Biochemist: The target is the biotin carboxyl carrier protein subunit of acetyl-CoA carboxylase from Lachnospiraceae.

Its sequence is: MKNYTITVNGKSYDVSVEEKGASASAPAAAPAPKAPAAPAGNQGSRKILCEAQGKVFKIAAGPGTKVKPGDPIVVLEVMKMETPVVAPVAGTVATIECKEGDPCDTGDLLATMNDD

The starting minibinder is: SDPAEENMRKIFMSLNYAANVELSVKKLIKIVDKNIKIAKKAIKEAKNKKYARRILRALRKAKRELKKMPKKALRIMRKAMRTALKQLRAYMNQ

This is the structural model for those sequences.
């Protein structure tokens, strides 16, 4: 068990960190490290990029969704065509990095996933 | 509806799929060959044939590159897909 003193806004706090898991240790201000929508604050190892300029039409598979190769994760609107951005391999969607209505350019990060 | 435009849209959608999914080079060559046939049909149907001809040239180049550099297959397919999109945009804006 490790003890830390942190100062927030001029006040000092003693915190204890359990080495096996810091999940109960919200450093005073860190309840969930990220929005609870997903462990989605943790990007997956595989990046899903925009490959054609367009606009995000909808999110087809949110964080935690199991996908197979070819399953849509994000659907873009490109030249008024609903253009699915699909999973390259089987896995699980980890994060969504865009929202409906956002413009996107080639190379923009749309989502991440973890391979099976 | 414009049948040449429709066929160029089909080419773009097919190449978009192939540029995202990890497929074997043999499967990618089959997709490119199918789209070569669609591009030839688009050339016959179009009043201004230059855009579909540019797509056909890009598809033939992609086929040669897939055979020559199979490890770059995703880059080859993304390039072909973006060329098809560029020519489709230009065709619709003429």
């Amino acid at each position: 068990m490790k003890n830390y003193t942190i100062t927030v806004n001029g006040k000092s706090y003693d915190v204890s960190v359990e080495e096996k898991g810091a999940s109960a240790s919200a450093p005073a201000a860190a309840p969930a490290p990220k929005a609870p929508a997903a462990p989605a604050g943790n990007q997956g190892s595989r990046k899903i990029l925009c490959e054609a300029q367009g606009k995000v039409f909808k999110i087809a598979a949110g964080p935690g969704t199991k996908v197979k190769p070819g399953d849509p994760i994000v659907v873009l609107e490109v030249m008024k065509m609903e253009t699915p951005v699909v999973a390259p391999v089987a896995g699980t969607v980890a994060t969504i990095e865009c929202k409906e209505g956002d413009p996107c350019d080639t190379g923009d990060l749309l989502a991440t996933m973890n391979d099976d | 509806s414009d049948p040449a435009e429709e066929n160029m849209r089909k080419i773009f959608m097919s190449l978009n799929y192939a540029a995202n999914v990890e497929l074997s080079v043999k499967k990618l060559i089959k997709i490119v060959d199918k789209n070569i046939k669609i591009a030839k049909k688009a050339i016959k149907e179009a009043k201004n044939k230059k855009y579909a001809r540019r797509i056909l040239r890009a598809l033939r180049k992609a086929k040669r590159e897939l055979k020559k550099m199979p490890k770059k297959a995703l880059r080859i397919m993304r390039k072909a897909m973006r060329t098809a999109l560029k020519q489709l945009r230009a065709y619709m804006n003429q």

Structural biologist: The structures and binding effects are computed rather than measured, so they may be mistaken.

Biochemist: With the starting binder as the reference, what does Asn16→Glu do?

Structural biologist: It is predicted to weaken binding greatly. Asn16, on binder helix 1, lies against target Thr83 and hydrogen-bonds to the backbone of target Pro84. The mutant has no reliable placement on the target. Glutamate cannot donate a hydrogen bond to a backbone carbonyl as the amide can, which may be why.

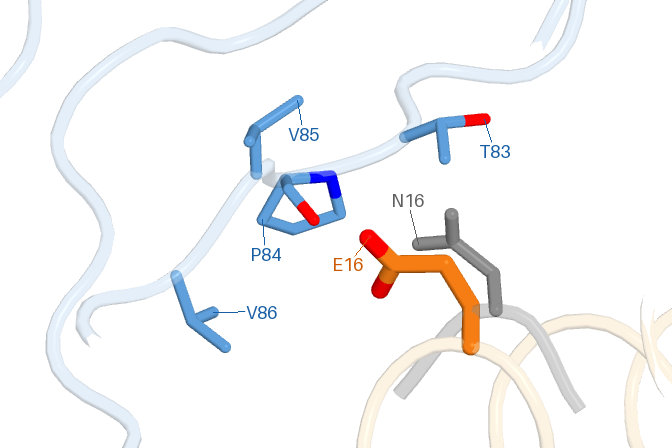
Asn16→Glu, with the old side chain gray, the new one orange, and target Thr83, Pro84, Val85 and Val86 blue. The close-ups each come from a single predicted structure, whose polar contacts are dashed; a bond that most other predictions lack is treated as absent in the text.

Biochemist: What about Asn20→Ile with Leu85→Phe?

Structural biologist: That is expected to be a much weaker binder. In the reference, Asn20 on helix 1 meets target Val86, and Leu85 on helix 4 meets target Val78. The mutant's binding mode is uncertain. Losing the amide or crowding in a ring could each be responsible.

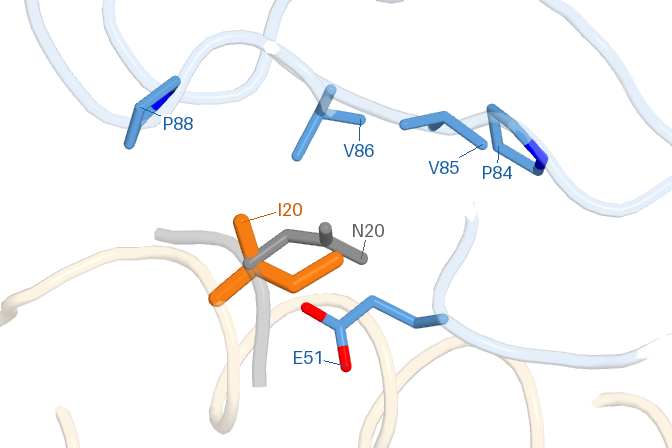
Asn20→Ile, shown with target Pro84, Val85, Val86 and Pro88.

Biochemist: And Leu85→Phe paired with Phe12→His?

Structural biologist: The predicted effect is strongly negative, and no convincing complex emerges. Phe12 on helix 1 normally rests against target Val78, Met81 and Thr83, a largely nonpolar patch that probably suits histidine less well. Leu85→Phe again comes with a second edit, so its share is unknown.

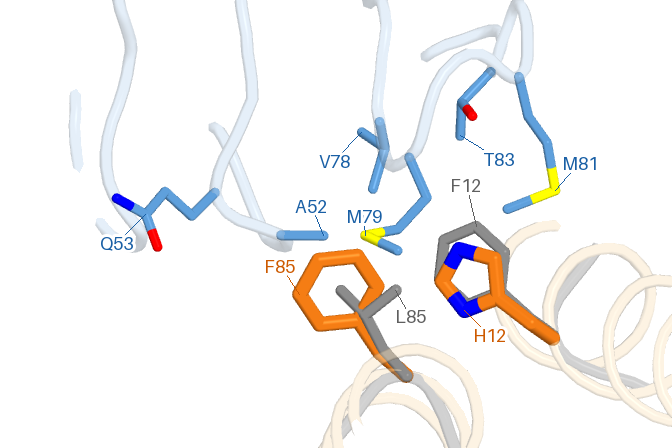
Leu85→Phe and Phe12→His, overlaid on the reference pose, with target Val78, Met79, Met81 and Thr83.

Biochemist: What happens with Met81→Ala in the binder?

Structural biologist: It is far inferior by the score. The binder's Met81 reaches from helix 4 to target Glu51 and Ala52, whereas alanine keeps no steady contact. Binder Phe12 also loses target Val78, and binder Asn16 loses target Thr83 and Pro84. The long side chain may therefore help seat both helices.

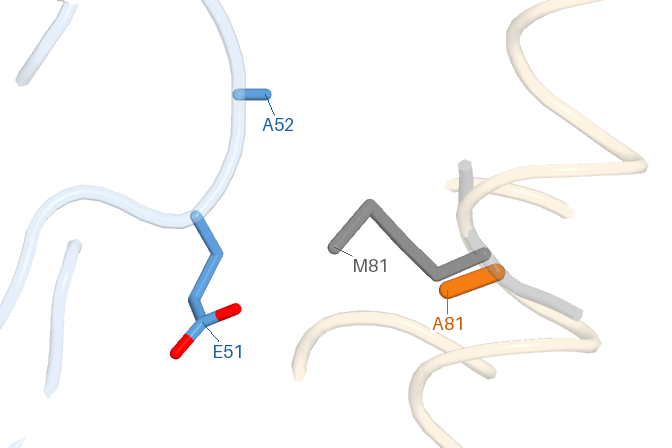
Binder Met81→Ala beside target Glu51 and Ala52.

Biochemist: How does Val21→Leu fare?

Structural biologist: Predicted binding is about unchanged, so the reference stays. Val21, in the loop after helix 1, only grazes the target. Leucine settles against target Pro69 and Val86, the binder shifts, and its Tyr17 reaches Val86 too. However, binder Glu22 loses its backbone hydrogen bond to target Pro88 and its contact with target Val89, apparently an even trade.

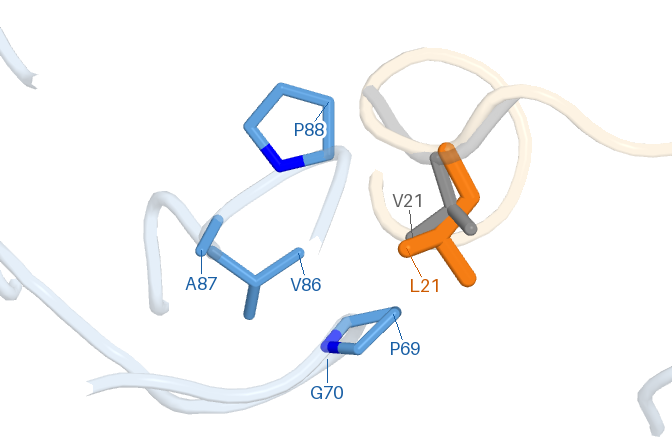
Val21→Leu, with the reference binder overlaid on the new pose, near target Pro69, Gly70, Val86 and Pro88.

Biochemist: What of Met13→Trp plus Arg89→Thr?

Structural biologist: Together they are predicted to weaken binding sharply. Met13 on helix 1 contacts target Met81 and Thr83, while Arg89 on helix 4 contacts target Met79 and hydrogen-bonds to the backbone of target Gln53. Tryptophan may be too bulky or threonine too short, but the mutant's position is too uncertain to tell.

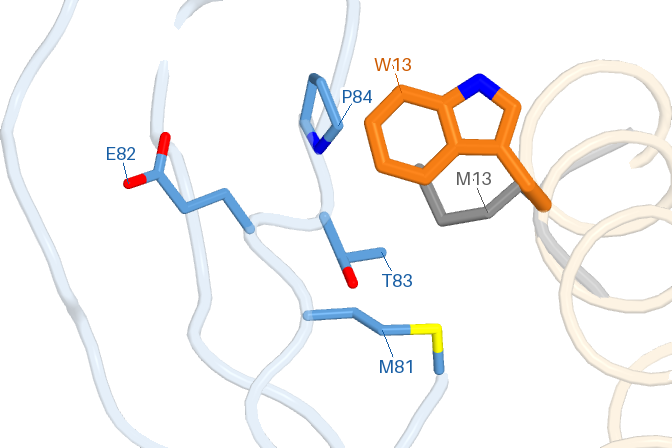
Met13→Trp, overlaid on the reference pose, with target Met81, Glu82, Thr83 and Pro84.

Biochemist: Suppose the edits are Asn16→Lys and Glu22→Lys?

Structural biologist: A much weaker binder is expected, with no dependable docking. The binder's loop residue Glu22 ordinarily forms a salt bridge with target Arg46, so lysine would plausibly be repelled. The other edit removes the short amide that bonds to target Pro84, and either loss could matter.

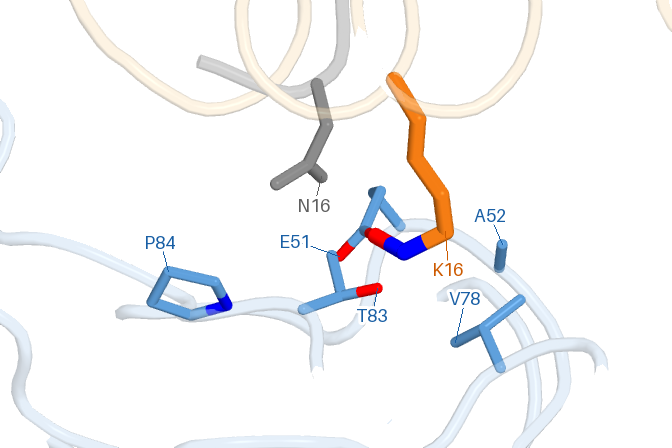
Asn16→Lys, shown with target Glu51, Ala52, Val78, Thr83 and Pro84.

Biochemist: What do Arg9→Trp and Tyr17→Phe do together?

Structural biologist: Their predicted effect is heavily negative. Both sit on helix 1. Trp9 still touches target Met81 but lacks arginine's hydrogen bond to the backbone of target Met79. Binder Phe17 gains firmer contact with target Gly70, and binder Met13 with target Pro84. Yet binder Phe12 and Met13 both lose target Met81, and Phe12 loses target Val78, suggesting a disturbed hydrophobic center.

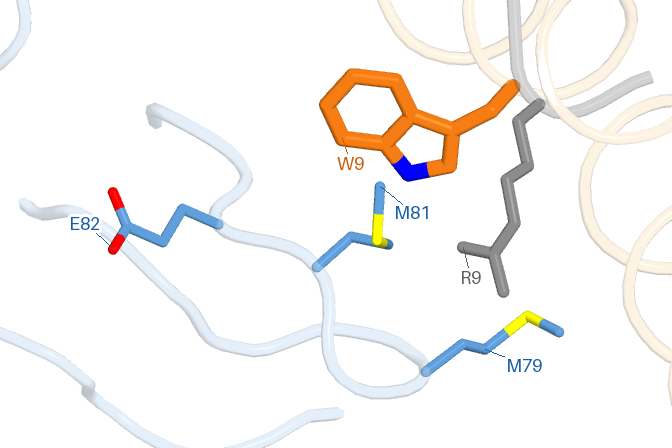
Arg9→Trp beside target Met79, Met81 and Glu82.

Biochemist: And Met13→Glu with Leu88→Tyr?

Structural biologist: By the score, this mutant is far inferior, and it cannot be placed with confidence. Glutamate puts a charge where Met13 covers target Met81 and Thr83, which is probably costly. Leu88 on helix 4 only brushes target Met81, though a larger tyrosine there could also interfere.

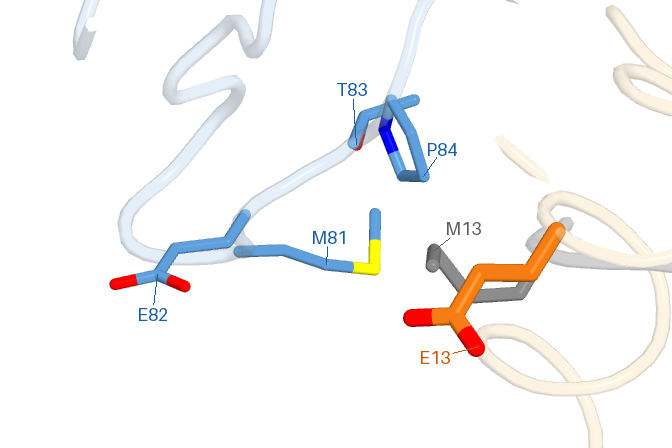
Met13→Glu beside target Met81, Glu82, Thr83 and Pro84.

Biochemist: What does Phe12→Tyr do alone?

Structural biologist: It is predicted to weaken binding greatly. The ring keeps target Met81 and Thr83 but loses Val78, and binder Met13 parts from target Met81. Tyrosine adds only a hydroxyl, so I infer that this nonpolar site has little tolerance for the extra polarity or length.

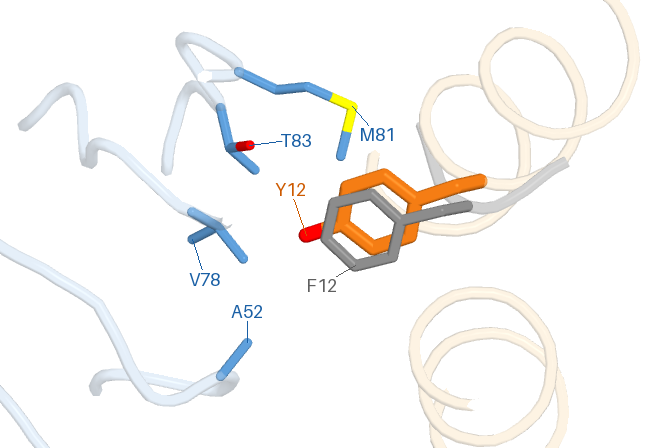
Phe12→Tyr among target Ala52, Val78, Met81 and Thr83.

Biochemist: What comes of Arg9→Lys?

Structural biologist: It is expected to bind about as well as the reference, which stays as it is. From helix 1, lysine still lies against target Met81 but lacks arginine's hydrogen bond to the backbone of target Met79. Binder Leu85 also gains contact with target Ala52. That hydrogen bond thus seems dispensable, at least when a long, flexible, positively charged side chain remains.

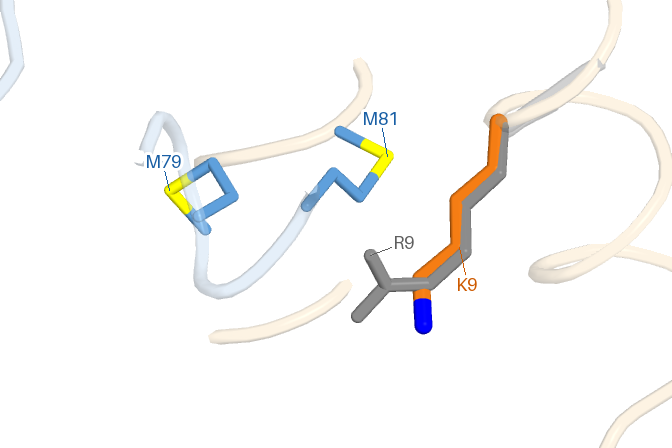
Arg9→Lys beside target Met79 and Met81.

Biochemist: What if Phe12→Tyr comes with Arg78→Leu?

Structural biologist: The predicted effect is strongly negative, and there is no trustworthy bound arrangement. Arg78 on helix 4 forms a salt bridge with target Glu51, which leucine cannot do. Since the tyrosine alone is already so unfavorable, the cost of losing that bridge remains unclear.

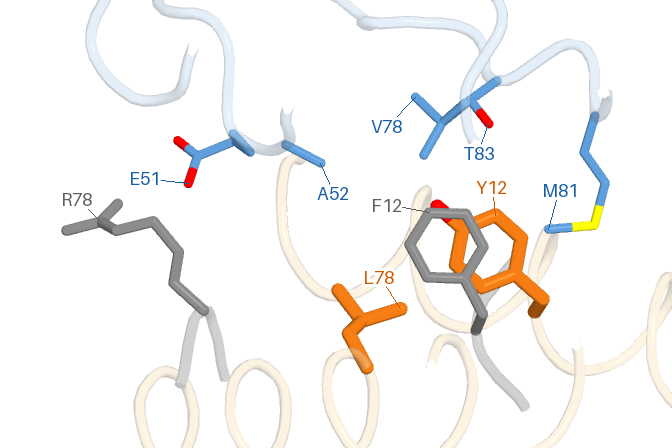
Phe12→Tyr and Arg78→Leu, shown with target Glu51, Ala52, Val78, Met81 and Thr83.

Biochemist: How about Asn20→Gln?

Structural biologist: That is predicted to strengthen binding greatly, and the mutant becomes the reference. Gln20 keeps the contact with target Val86 and adds hydrogen bonds to the backbone of target Pro84 and Val86. One more methylene seems to bring the amide within reach of that strand. Elsewhere, binder Tyr17 gains target Gly70, while binder Asn16 loses target Thr83.

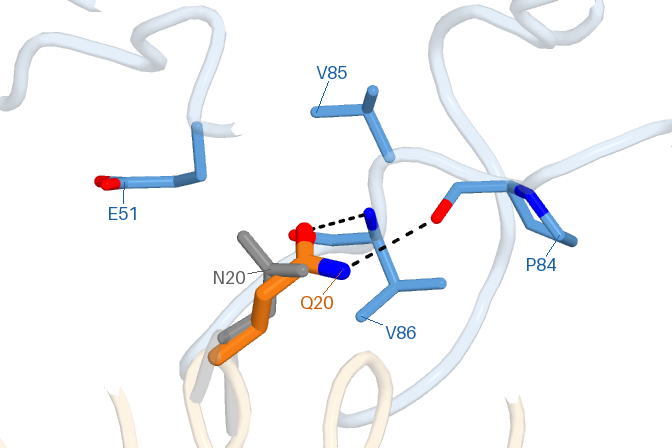
Asn20→Gln, shown with target Glu51, Pro84, Val85 and Val86.

Biochemist: With Gln20 in place, what do Asp2→Ser and Ala18→Gly do?

Structural biologist: They are expected to give a much weaker binder, with no well-defined docking. Neither Asp2, near the binder's N-terminus, nor Ala18 on helix 1 steadily touches the target, so contacts don't explain it. Glycine might loosen that helix.

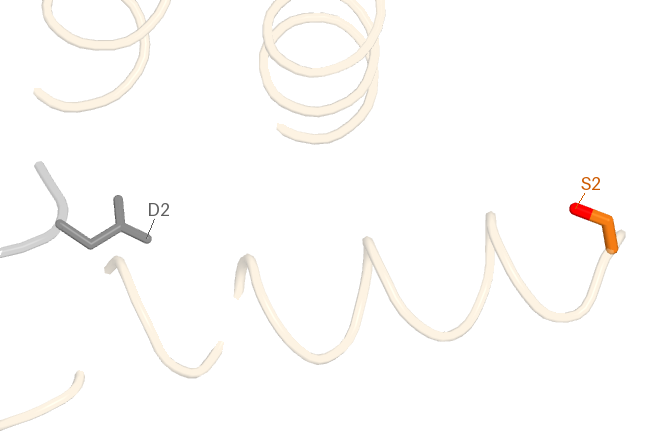
Asp2→Ser, overlaid on the reference pose, with no target residue near enough to draw.

Biochemist: And Glu65→Asp?

Structural biologist: The predicted effect is neutral, and the edit is not kept. Neither acid makes lasting contact with the target from this position on helix 3. Binder Met13 picks up target Thr83, with no evident benefit.

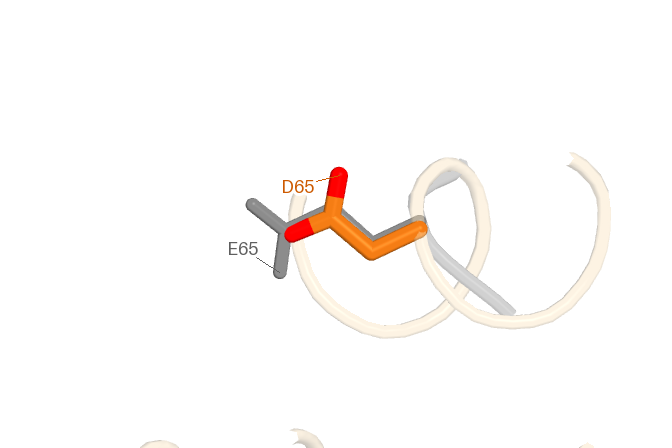
Glu65→Asp, with no target residue close enough to show.

Biochemist: What about Leu66→Ile with Ala80→Leu?

Structural biologist: This mutant is superior by the score and becomes the reference. Position 66 on helix 3 and position 80 on helix 4 have no steady target contact before or after. Binder Met81 gains target Ala52, and binder Arg82 gains a hydrogen bond to the backbone of target Glu51, while binder Arg89 loses its bond to target Gln53. Altered internal packing may adjust helix 4, but neither edit can be credited alone.

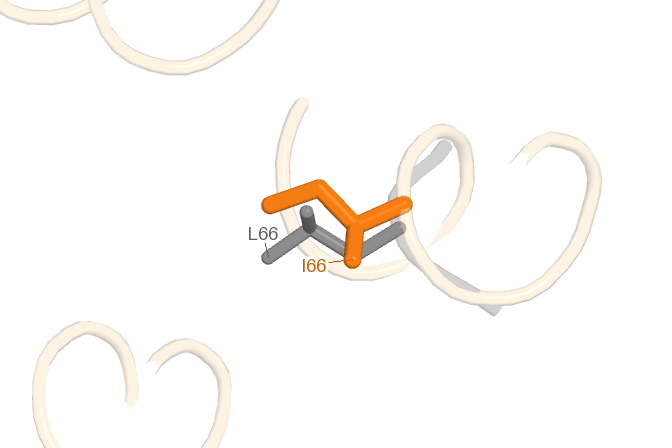
Leu66→Ile, with the previous binder overlaid on the new pose and no target residue near enough to draw.

Biochemist: How does Ile31→Leu compare with that reference?

Structural biologist: It is predicted to weaken binding. Neither side chain on helix 2 steadily contacts the target, so the effect is presumably indirect. Binder Arg89 regains its bond to target Gln53, but binder Glu22 loses its hold on target Arg46, Pro88 and Val89.

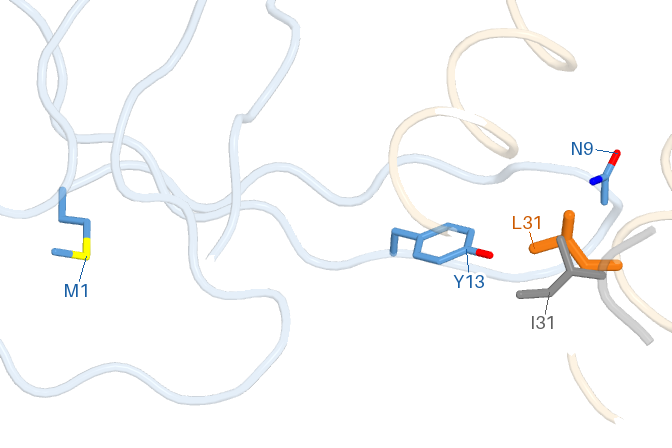
Ile31→Leu, shown with target Met1, Asn9 and Tyr13.

Biochemist: Which design is best overall?

Structural biologist: The one carrying Asn20→Gln, Leu66→Ile and Ala80→Leu. It is expected to be a much stronger binder than the start, and its interface is confidently predicted.

Its sequence is: SDPAEENMRKIFMSLNYAAQVELSVKKLIKIVDKNIKIAKKAIKEAKNKKYARRILRALRKAKREIKKMPKKALRIMRKLMRTALKQLRAYMNQ

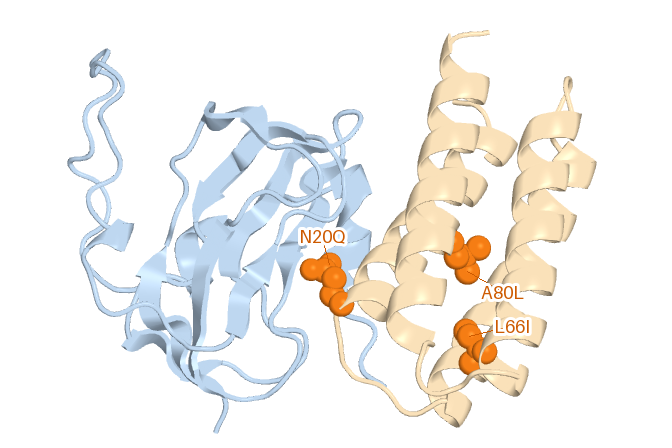
The final complex, with the target pale blue, the binder pale orange, and binder Gln20, Ile66 and Leu80 as orange spheres.

Biochemist: So what does this target want from a binder?

Structural biologist: The predictions favor nonpolar cover for target Val78, Met79, Met81 and Thr83, supplied by binder Phe12, Met13, Leu85 and Met92, with the binder's Met81 reaching target Glu51 and Ala52. Along the target backbone at Pro84 and Val86, they favor neutral amides of suitable length: binder Asn16 and especially Gln20. Charges complete the interface, with binder Glu22 facing target Arg46 and binder Arg78 and Arg82 facing target Glu51. Binder position 9 accepts arginine or lysine.

In the binder, the predictions argue most directly against tyrosine at 12, glutamate at 16 and alanine at 81. Paired edits also cast doubt on charge or bulk at 13, a ring at 85, charge reversal at 22 and glycine in helix 1. Even conservative edits outside the interface deserve care, since they can move predicted binding either way.